# Changing a minibinder against D-lactate dehydratase

Target, D-lactate dehydratase from leotiomyceta (possibly one domain): MYDLATDKTSIQLIREFHDAHRIIVALCHGVAALVNVELADGTPLLHGKRVTGFSDEEEDQAYANNIAPPNMPFHLQQALDKASGGKYEKADEAWASHVISNPKLLLGQNPASAHDLAVEVLKVITQKK

Starting minibinder, 63 residues: QLADFFNRESFRLVDYLRKHSSSDELDEDDIEEVLVFFESYKKDKNGHYVRVFHIAILRLKKQ

Predicted structure:
Amino acid sequence: MYDLATDKTSIQLIREFHDAHRIIVALCHGVAALVNVELADGTPLLHGKRVTGFSDEEEDQAYANNIAPPNMPFHLQQALDKASGGKYEKADEAWASHVISNPKLLLGQNPASAHDLAVEVLKVITQKK
Amino acid sequence: QLADFFNRESFRLVDYLRKHSSSDELDEDDIEEVLVFFESYKKDKNGHYVRVFHIAILRLKKQ
């Protein structure tokens, strides 16, 4: 397993999709791929955007159930909040669906968000808003 | 189990989107390319869960 947040190939691919005005979708821990991405002008991809991803509460519960590796390199919720400039959001209840739709960037908090995220992506692609 | 829940729901995202994937014969103007980041879990040789990250590029109909 490699650290997705620092993988140069992943970062380059995200920049290419962003620069081409193509849609980026991330779910759960997959949102970590976005935290270190900078645009060509040096601006963080996430700066000023509403974001979500696996919460600190959800990480604690997953760890208690032996699902998550014990060596997390960083707290995803905290990294997302920092990268976005304080715009991290989560559902009121852990494990509840939460989807954020920015232009060309759609995010889901946790596995329960997967269906709602897919519906939102298809809505955007067909331009139903 | 929680790992099964993660795997099932994560692949449900991609499976649902794939229902709208194009055949090879559509014009590029009718296609939206979507980059998707998600995760699954597998056990290693010692029985411990390892998180596997997936990067997918999907070609979806704009209809």

The binder's first strand paired with the target's backbone at Ile23, Val25 and Leu27, placing its Leu35 and Phe37 among hydrophobic side chains. Its helix ran from target Ile67 and Trp95 along the target helix bearing Pro111, Ala118 and Leu122. Its second strand covered target Leu4 and His29.

All structures and outcomes here were computed rather than measured, with each effect judged by comparing predicted complexes. Each mutant was made from the current lead, initially the starting design, and compared with it. Residues belong to the binder unless labelled as the target's.

## H20Y/K62R

H20Y/K62R left predicted binding about the same. On the helix, Tyr20 met target Leu122 just as histidine had. In a loop, Arg62 kept target Ile125 and also reached target Lys128, to no evident benefit.

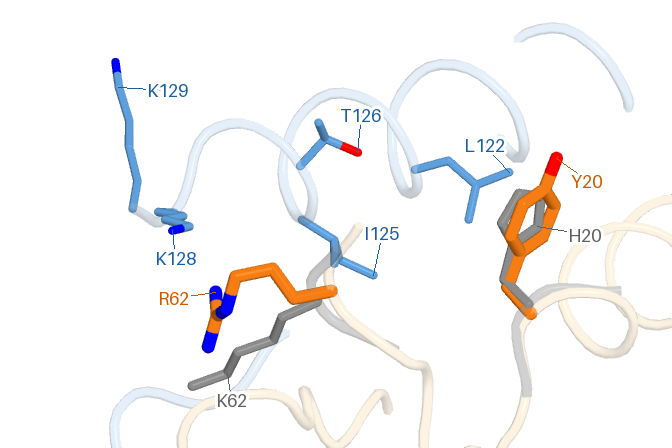
H20Y and K62R near target Leu122, Ile125 and Lys128, with old side chains gray, new ones orange and target residues blue. These views use one predicted model apiece and draw its polar contacts as dashes; the text goes by what most predictions agree on, which may be fewer bonds.

## F6M/F53D

F6M/F53D outperformed the starting design in silico and became the current lead. On the helix, Met6 kept target Phe54, Trp95 and Pro111 but left target Cys28 and Ile67, while Asp53 on the second strand retained only target Leu4. Gly47 and Tyr49 gained backbone hydrogen bonds to target Asn66, so removing the rings may have let the binder settle against that loop.

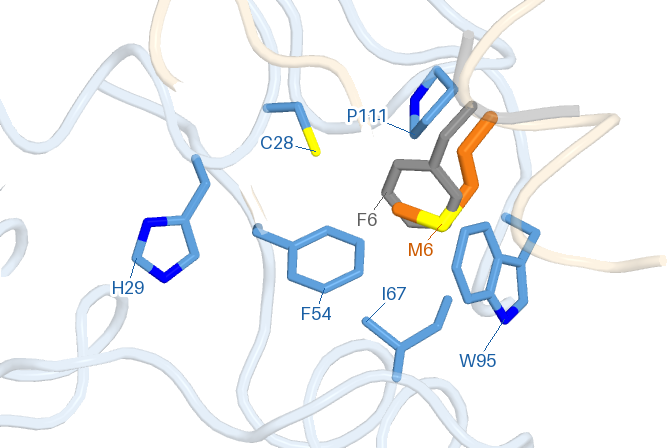
F6M among target Phe54, Trp95 and Pro111.

## E9D/V52D

Predicted binding was weaker with E9D/V52D. Asp9 still touched target Pro111, and position 52 had no consistent contact before or after, but Leu2 lost target Ala62 and Ile67. Aspartate suits helices less than glutamate and strands less than valine, so the cost may lie in the binder's own fold.

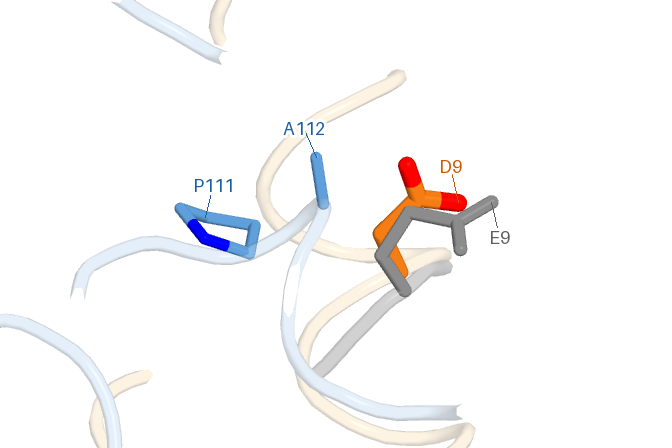
E9D beside target Pro111 and Ala112.

## M6F/E39D

M6F/E39D matched the current lead in silico. Phe6 regained target Cys28, while the shorter Asp39 on the first strand lost it but still hydrogen-bonded to target His29. The bonds to target Asn66 disappeared, suggesting that they were dispensable or that other contacts compensated.

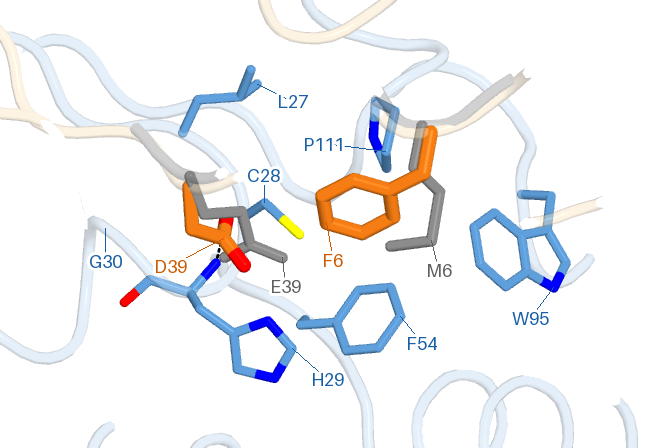
M6F and E39D around target Cys28, His29 and Phe54.

## E9L/V50G

E9L/V50G made little difference to predicted binding. Leucine lay against target Pro111 as glutamate had, hinting that this contact needed no charge. On the second strand, Val50 had lacked a steady partner, and glycine only grazed target Ala68.

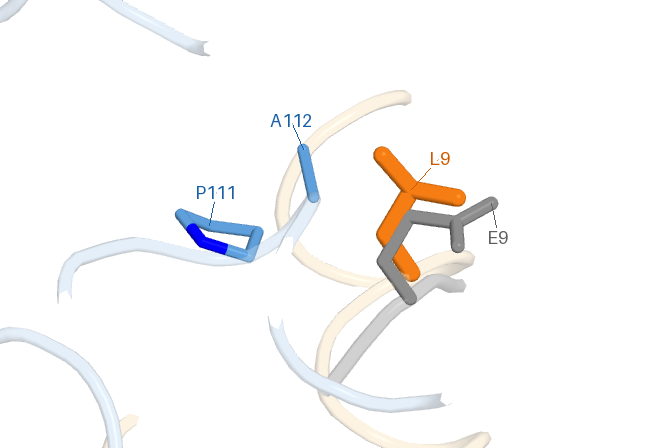
E9L next to target Pro111 and Ala112.

## E39P/D53F

With E39P/D53F, predicted binding held level. Pro39 stayed against target Cys28 and His29 but gave up glutamate's hydrogen bonds to the target backbone. The restored Phe53 covered target His29 and Gly30 again, possibly offsetting that loss.

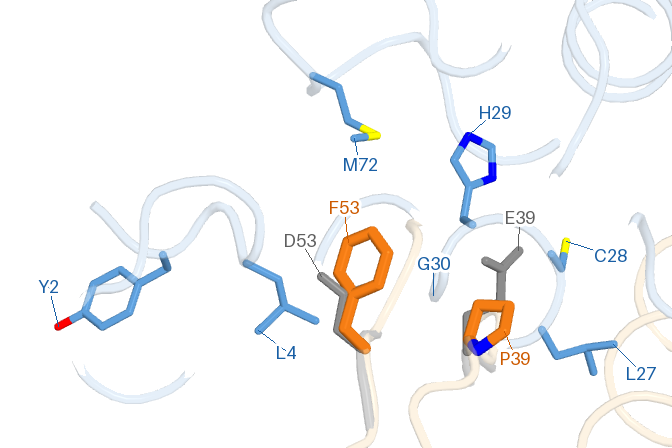
E39P and D53F near target Leu4, Cys28, His29 and Gly30.

## S10I/E39P

S10I/E39P gave stronger predicted binding and became the current lead, carrying F6M/F53D with it. On the helix, Ser10 had only brushed target Leu27 and Pro111, whereas isoleucine rested against both. Pro39 kept only target Cys28. Filling a hydrophobic gap at position 10 is a plausible explanation, although neither change was tested alone.

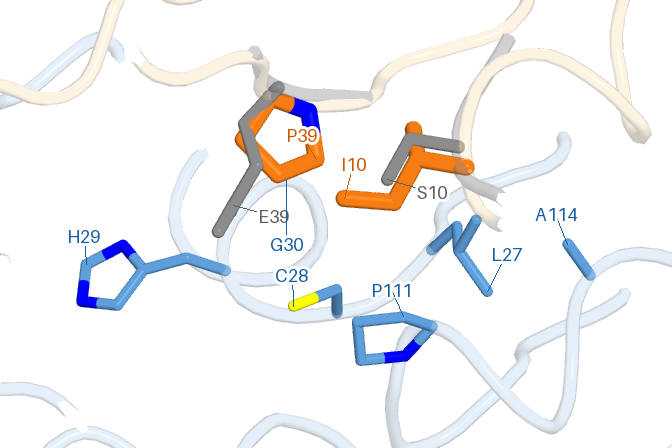
S10I and E39P around target Leu27, Cys28 and Pro111.

## L13K/Y49W

Predicted binding was far weaker for L13K/Y49W. Leu13 on the helix had nestled among target Leu27, Ala114, Leu117 and Ala118, but lysine reached only target Ala114 and His115. Trp49 preserved tyrosine's contacts, making a charge in that hydrophobic patch the likelier cause.

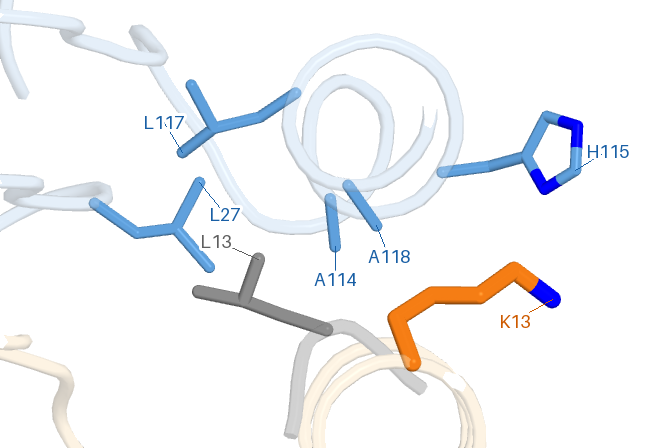
L13K facing target Leu27, Ala114, His115, Leu117 and Ala118.

## M6W/F38V

M6W/F38V underperformed the current lead in silico. Trp6 added target Ala62 and Ile67, and Val38 on the first strand met target Leu27 more fully. However, Leu2 lost target Trp95, Ala3 lost target Ile67, and Gly47 lost its bond to target Asn66. The bulky indole may have gained its contacts by displacing its neighbours.

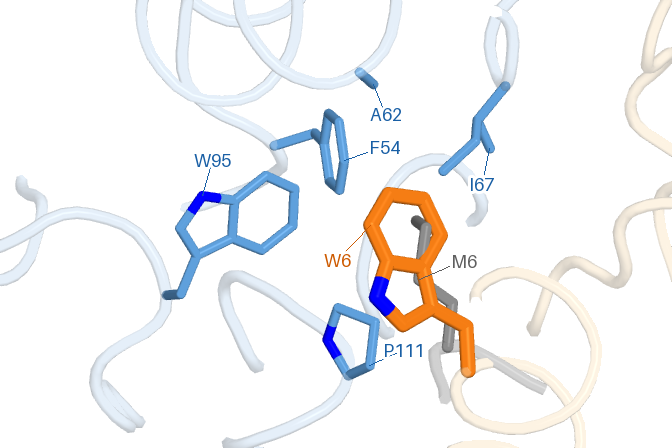
M6W among target Phe54, Ala62, Ile67 and Trp95.

## L2M/K61P

L2M/K61P had no clear effect on predicted binding. At the start of the helix, Met2 kept all of leucine's partners and added target Gln61. Position 61, at the end of the binder's second strand, only skimmed the target with either side chain.

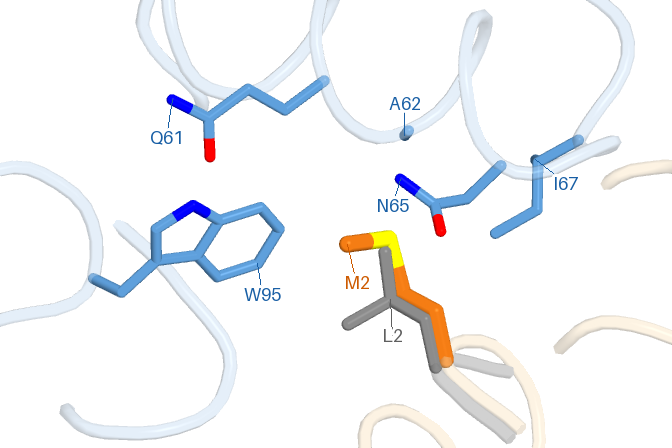
L2M beside target Gln61, Ala62, Asn65, Ile67 and Trp95.

## R12K/I55R

The R12K/I55R mutant performed like the current lead in silico. Lys12 on the helix lost arginine's contact with target His115. On the second strand, Arg55 left target Leu4, touched target Leu13 and hydrogen-bonded to target Ser10, perhaps an even trade.

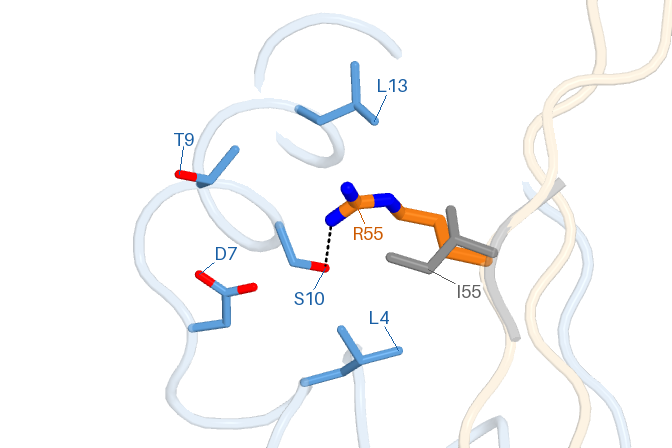
I55R near target Leu4, Ser10 and Leu13.

## Y16I/K62R

Predicted binding scarcely moved with Y16I/K62R. The smaller Ile16 on the helix kept target His115 and Ala118 but lost target Val119 and Leu122, while position 62 remained marginal. Tyrosine's longer reach therefore appeared unnecessary.

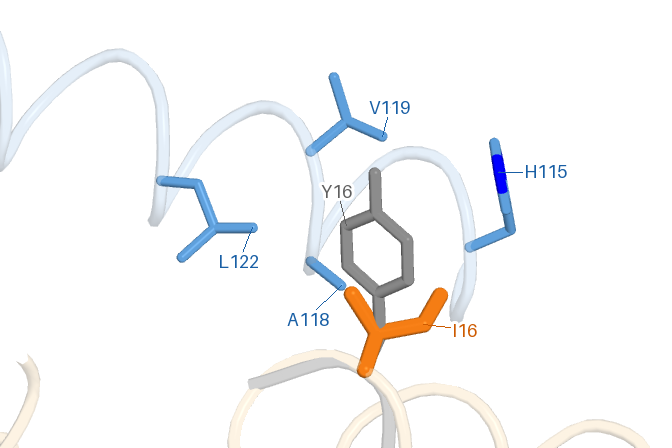
Y16I along target His115, Ala118, Val119 and Leu122.

## F37L/L60I

F37L/L60I was roughly neutral in silico. Leu37 preserved the backbone pairing and much of the ring's packing, exchanging target Leu4 and Ile24 for target Leu34. Ile60 on the second strand kept target Ile125 and added target Leu122. Position 37 apparently did not need to be aromatic.

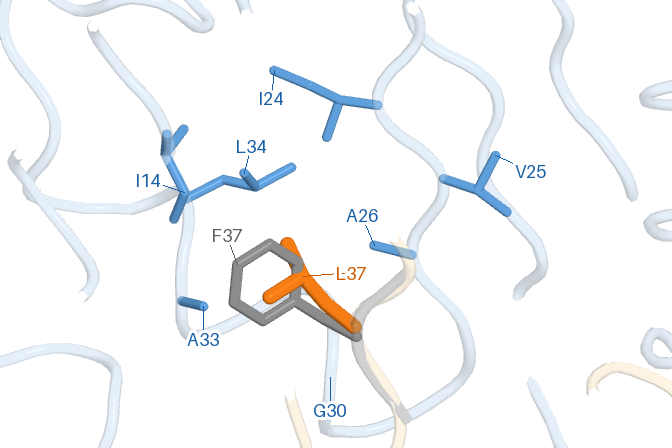
F37L among target Ile14, Ala26, Gly30, Ala33 and Leu34.

## L2V/L35I

L2V/L35I yielded similar predicted binding. The shorter Val2 retained only target Asn65, and Ile35 lost target Ile14 while keeping its backbone bonds and other hydrophobic partners. Isoleucine is well suited to strands, which may explain its tolerance here.

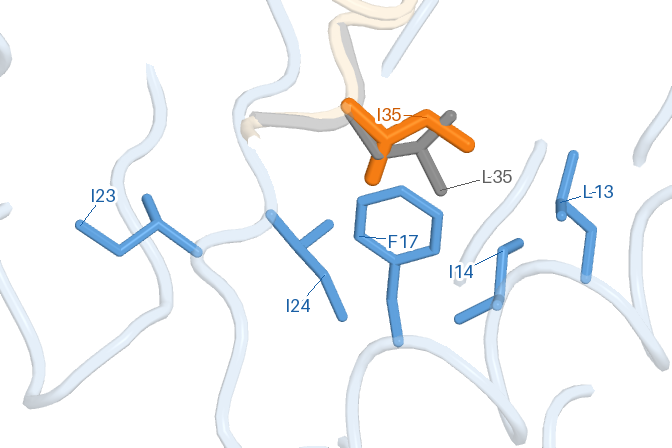
L35I against target Leu13, Ile14, Phe17 and Ile24.

## I10S/E33W

I10S/E33W came out even with the current lead in silico. Ser10 largely withdrew from target Leu27 and Pro111. On the first strand, Trp33 replaced a salt bridge to target Arg22 with packing and gained a backbone bond to target Ile23. A gain here could have masked a loss at position 10, or both changes may have mattered little.

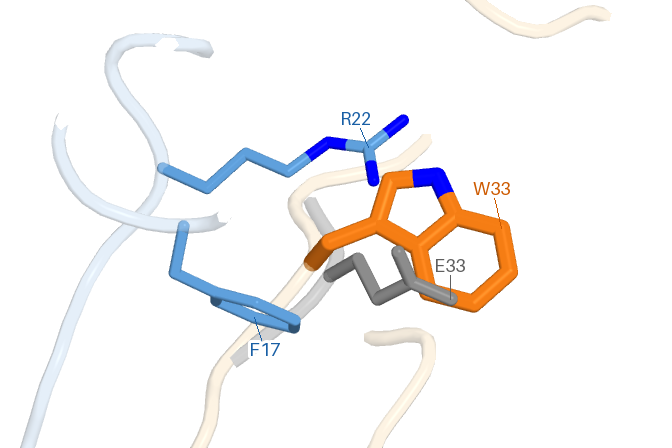
E33W beside target Phe17 and Arg22.

## H20W/L60W

H20W/L60W weakened predicted binding. Trp20 still touched target Leu122, and Trp60 now touched it too, alongside target Ile125. Elsewhere, Leu35 lost target Ile24. Two large rings may have crowded this end of the target helix, though the contacts gave no clear explanation.

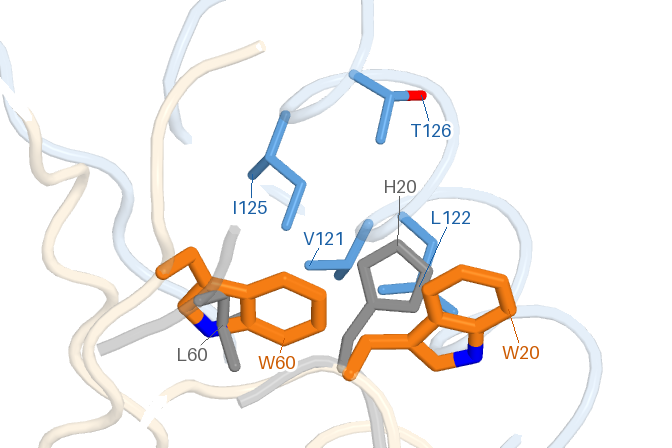
H20W and L60W around target Val121, Leu122 and Ile125.

## E9L/R51K

After E9L/R51K, predicted binding was essentially unchanged. Leu9 again maintained the contact with target Pro111. On the second strand, Lys51 stayed against target His29 without arginine's hydrogen bond, suggesting that the bond contributed little.

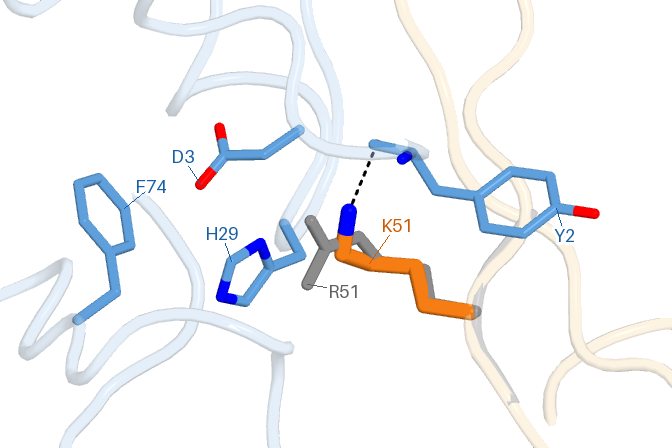
R51K near target His29.

## I10Y/Y49Q

I10Y/Y49Q underperformed in silico by a wide margin. Tyr10 kept isoleucine's partners and added target Cys28, while Leu13 lost target Ala114. Gln49 retained the backbone bonds to target Asn66 and Ala68 and the contact with target Ile67. Such modest shifts did not explain the drop: tyrosine may have been too large at 10, or the ring at 49 may have mattered.

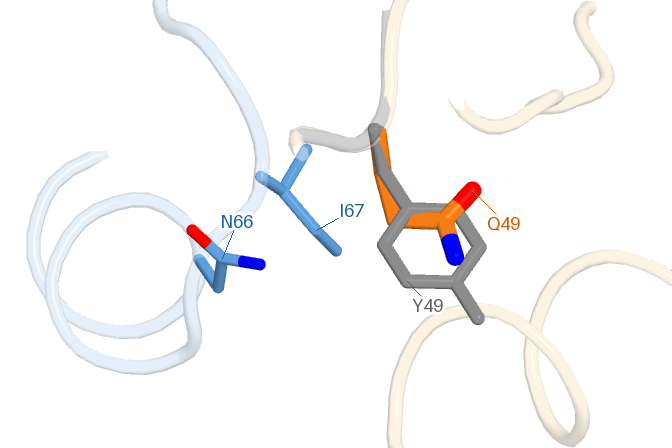
Y49Q beside target Asn66 and Ile67.

## L2K/L13F

L2K/L13F led to weaker predicted binding. Lys2 lost target Ala62 and Ile67, while Phe13 kept leucine's partners and added target Val25. Val2 had shed those same contacts without evident cost, so lysine's charge or phenylalanine's bulk seemed a likelier cause.

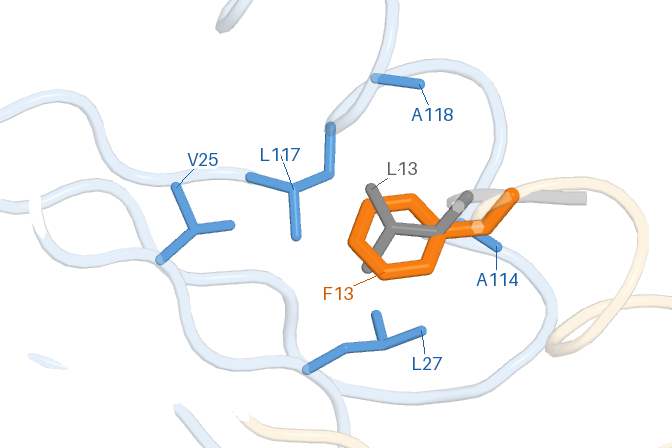
L13F among target Val25, Leu27, Leu117 and Ala118.

## The final design

The best design carried F6M/S10I/E39P/F53D and outperformed the start in silico, with a confidently predicted interface.

Final sequence: QLADFMNREIFRLVDYLRKHSSSDELDEDDIEEVLVFFPSYKKDKNGHYVRVDHIAILRLKKQ

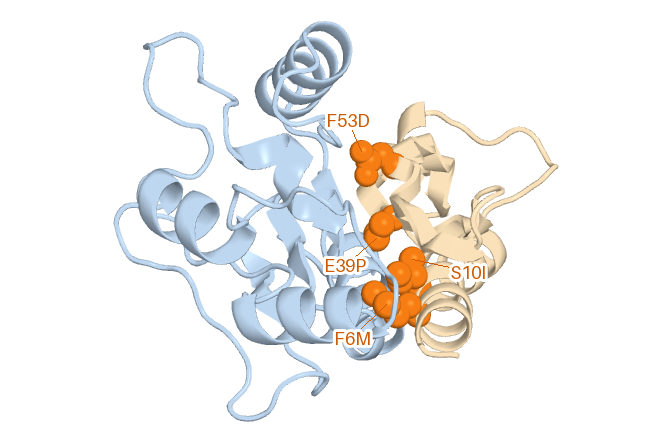
The final complex, with the target pale blue, the binder pale orange and side chains that differ from the start as orange spheres.

## What this target wants from a binder

The predictions favored a strand paired with the target's backbone from Ile23 to Leu27, with hydrophobic side chains at binder positions 35 (leucine or isoleucine) and 37 (phenylalanine or leucine). On the helix, they favored medium-sized nonpolar residues: Leu13 and Ile10 over target Leu27, and Met6 against target Phe54 and Trp95, where phenylalanine was also tolerated. Tyr49, whose backbone bonded to the target loop around Ile67, appeared worth keeping. Positions 9, 12, 16, 39, 51, 53 and 55 each accepted an alternative.

The predictions disfavored mutants with lysine or phenylalanine at 13, tryptophan at 6, tryptophans at both 20 and 60, aspartates at both 9 and 52, or Tyr10 with Gln49. Because changes came in pairs, any preference at a single position remains an inference. Overall, the predictions favored side chains that fitted the available space, and several mutants with larger rings touched more of the target yet fared worse.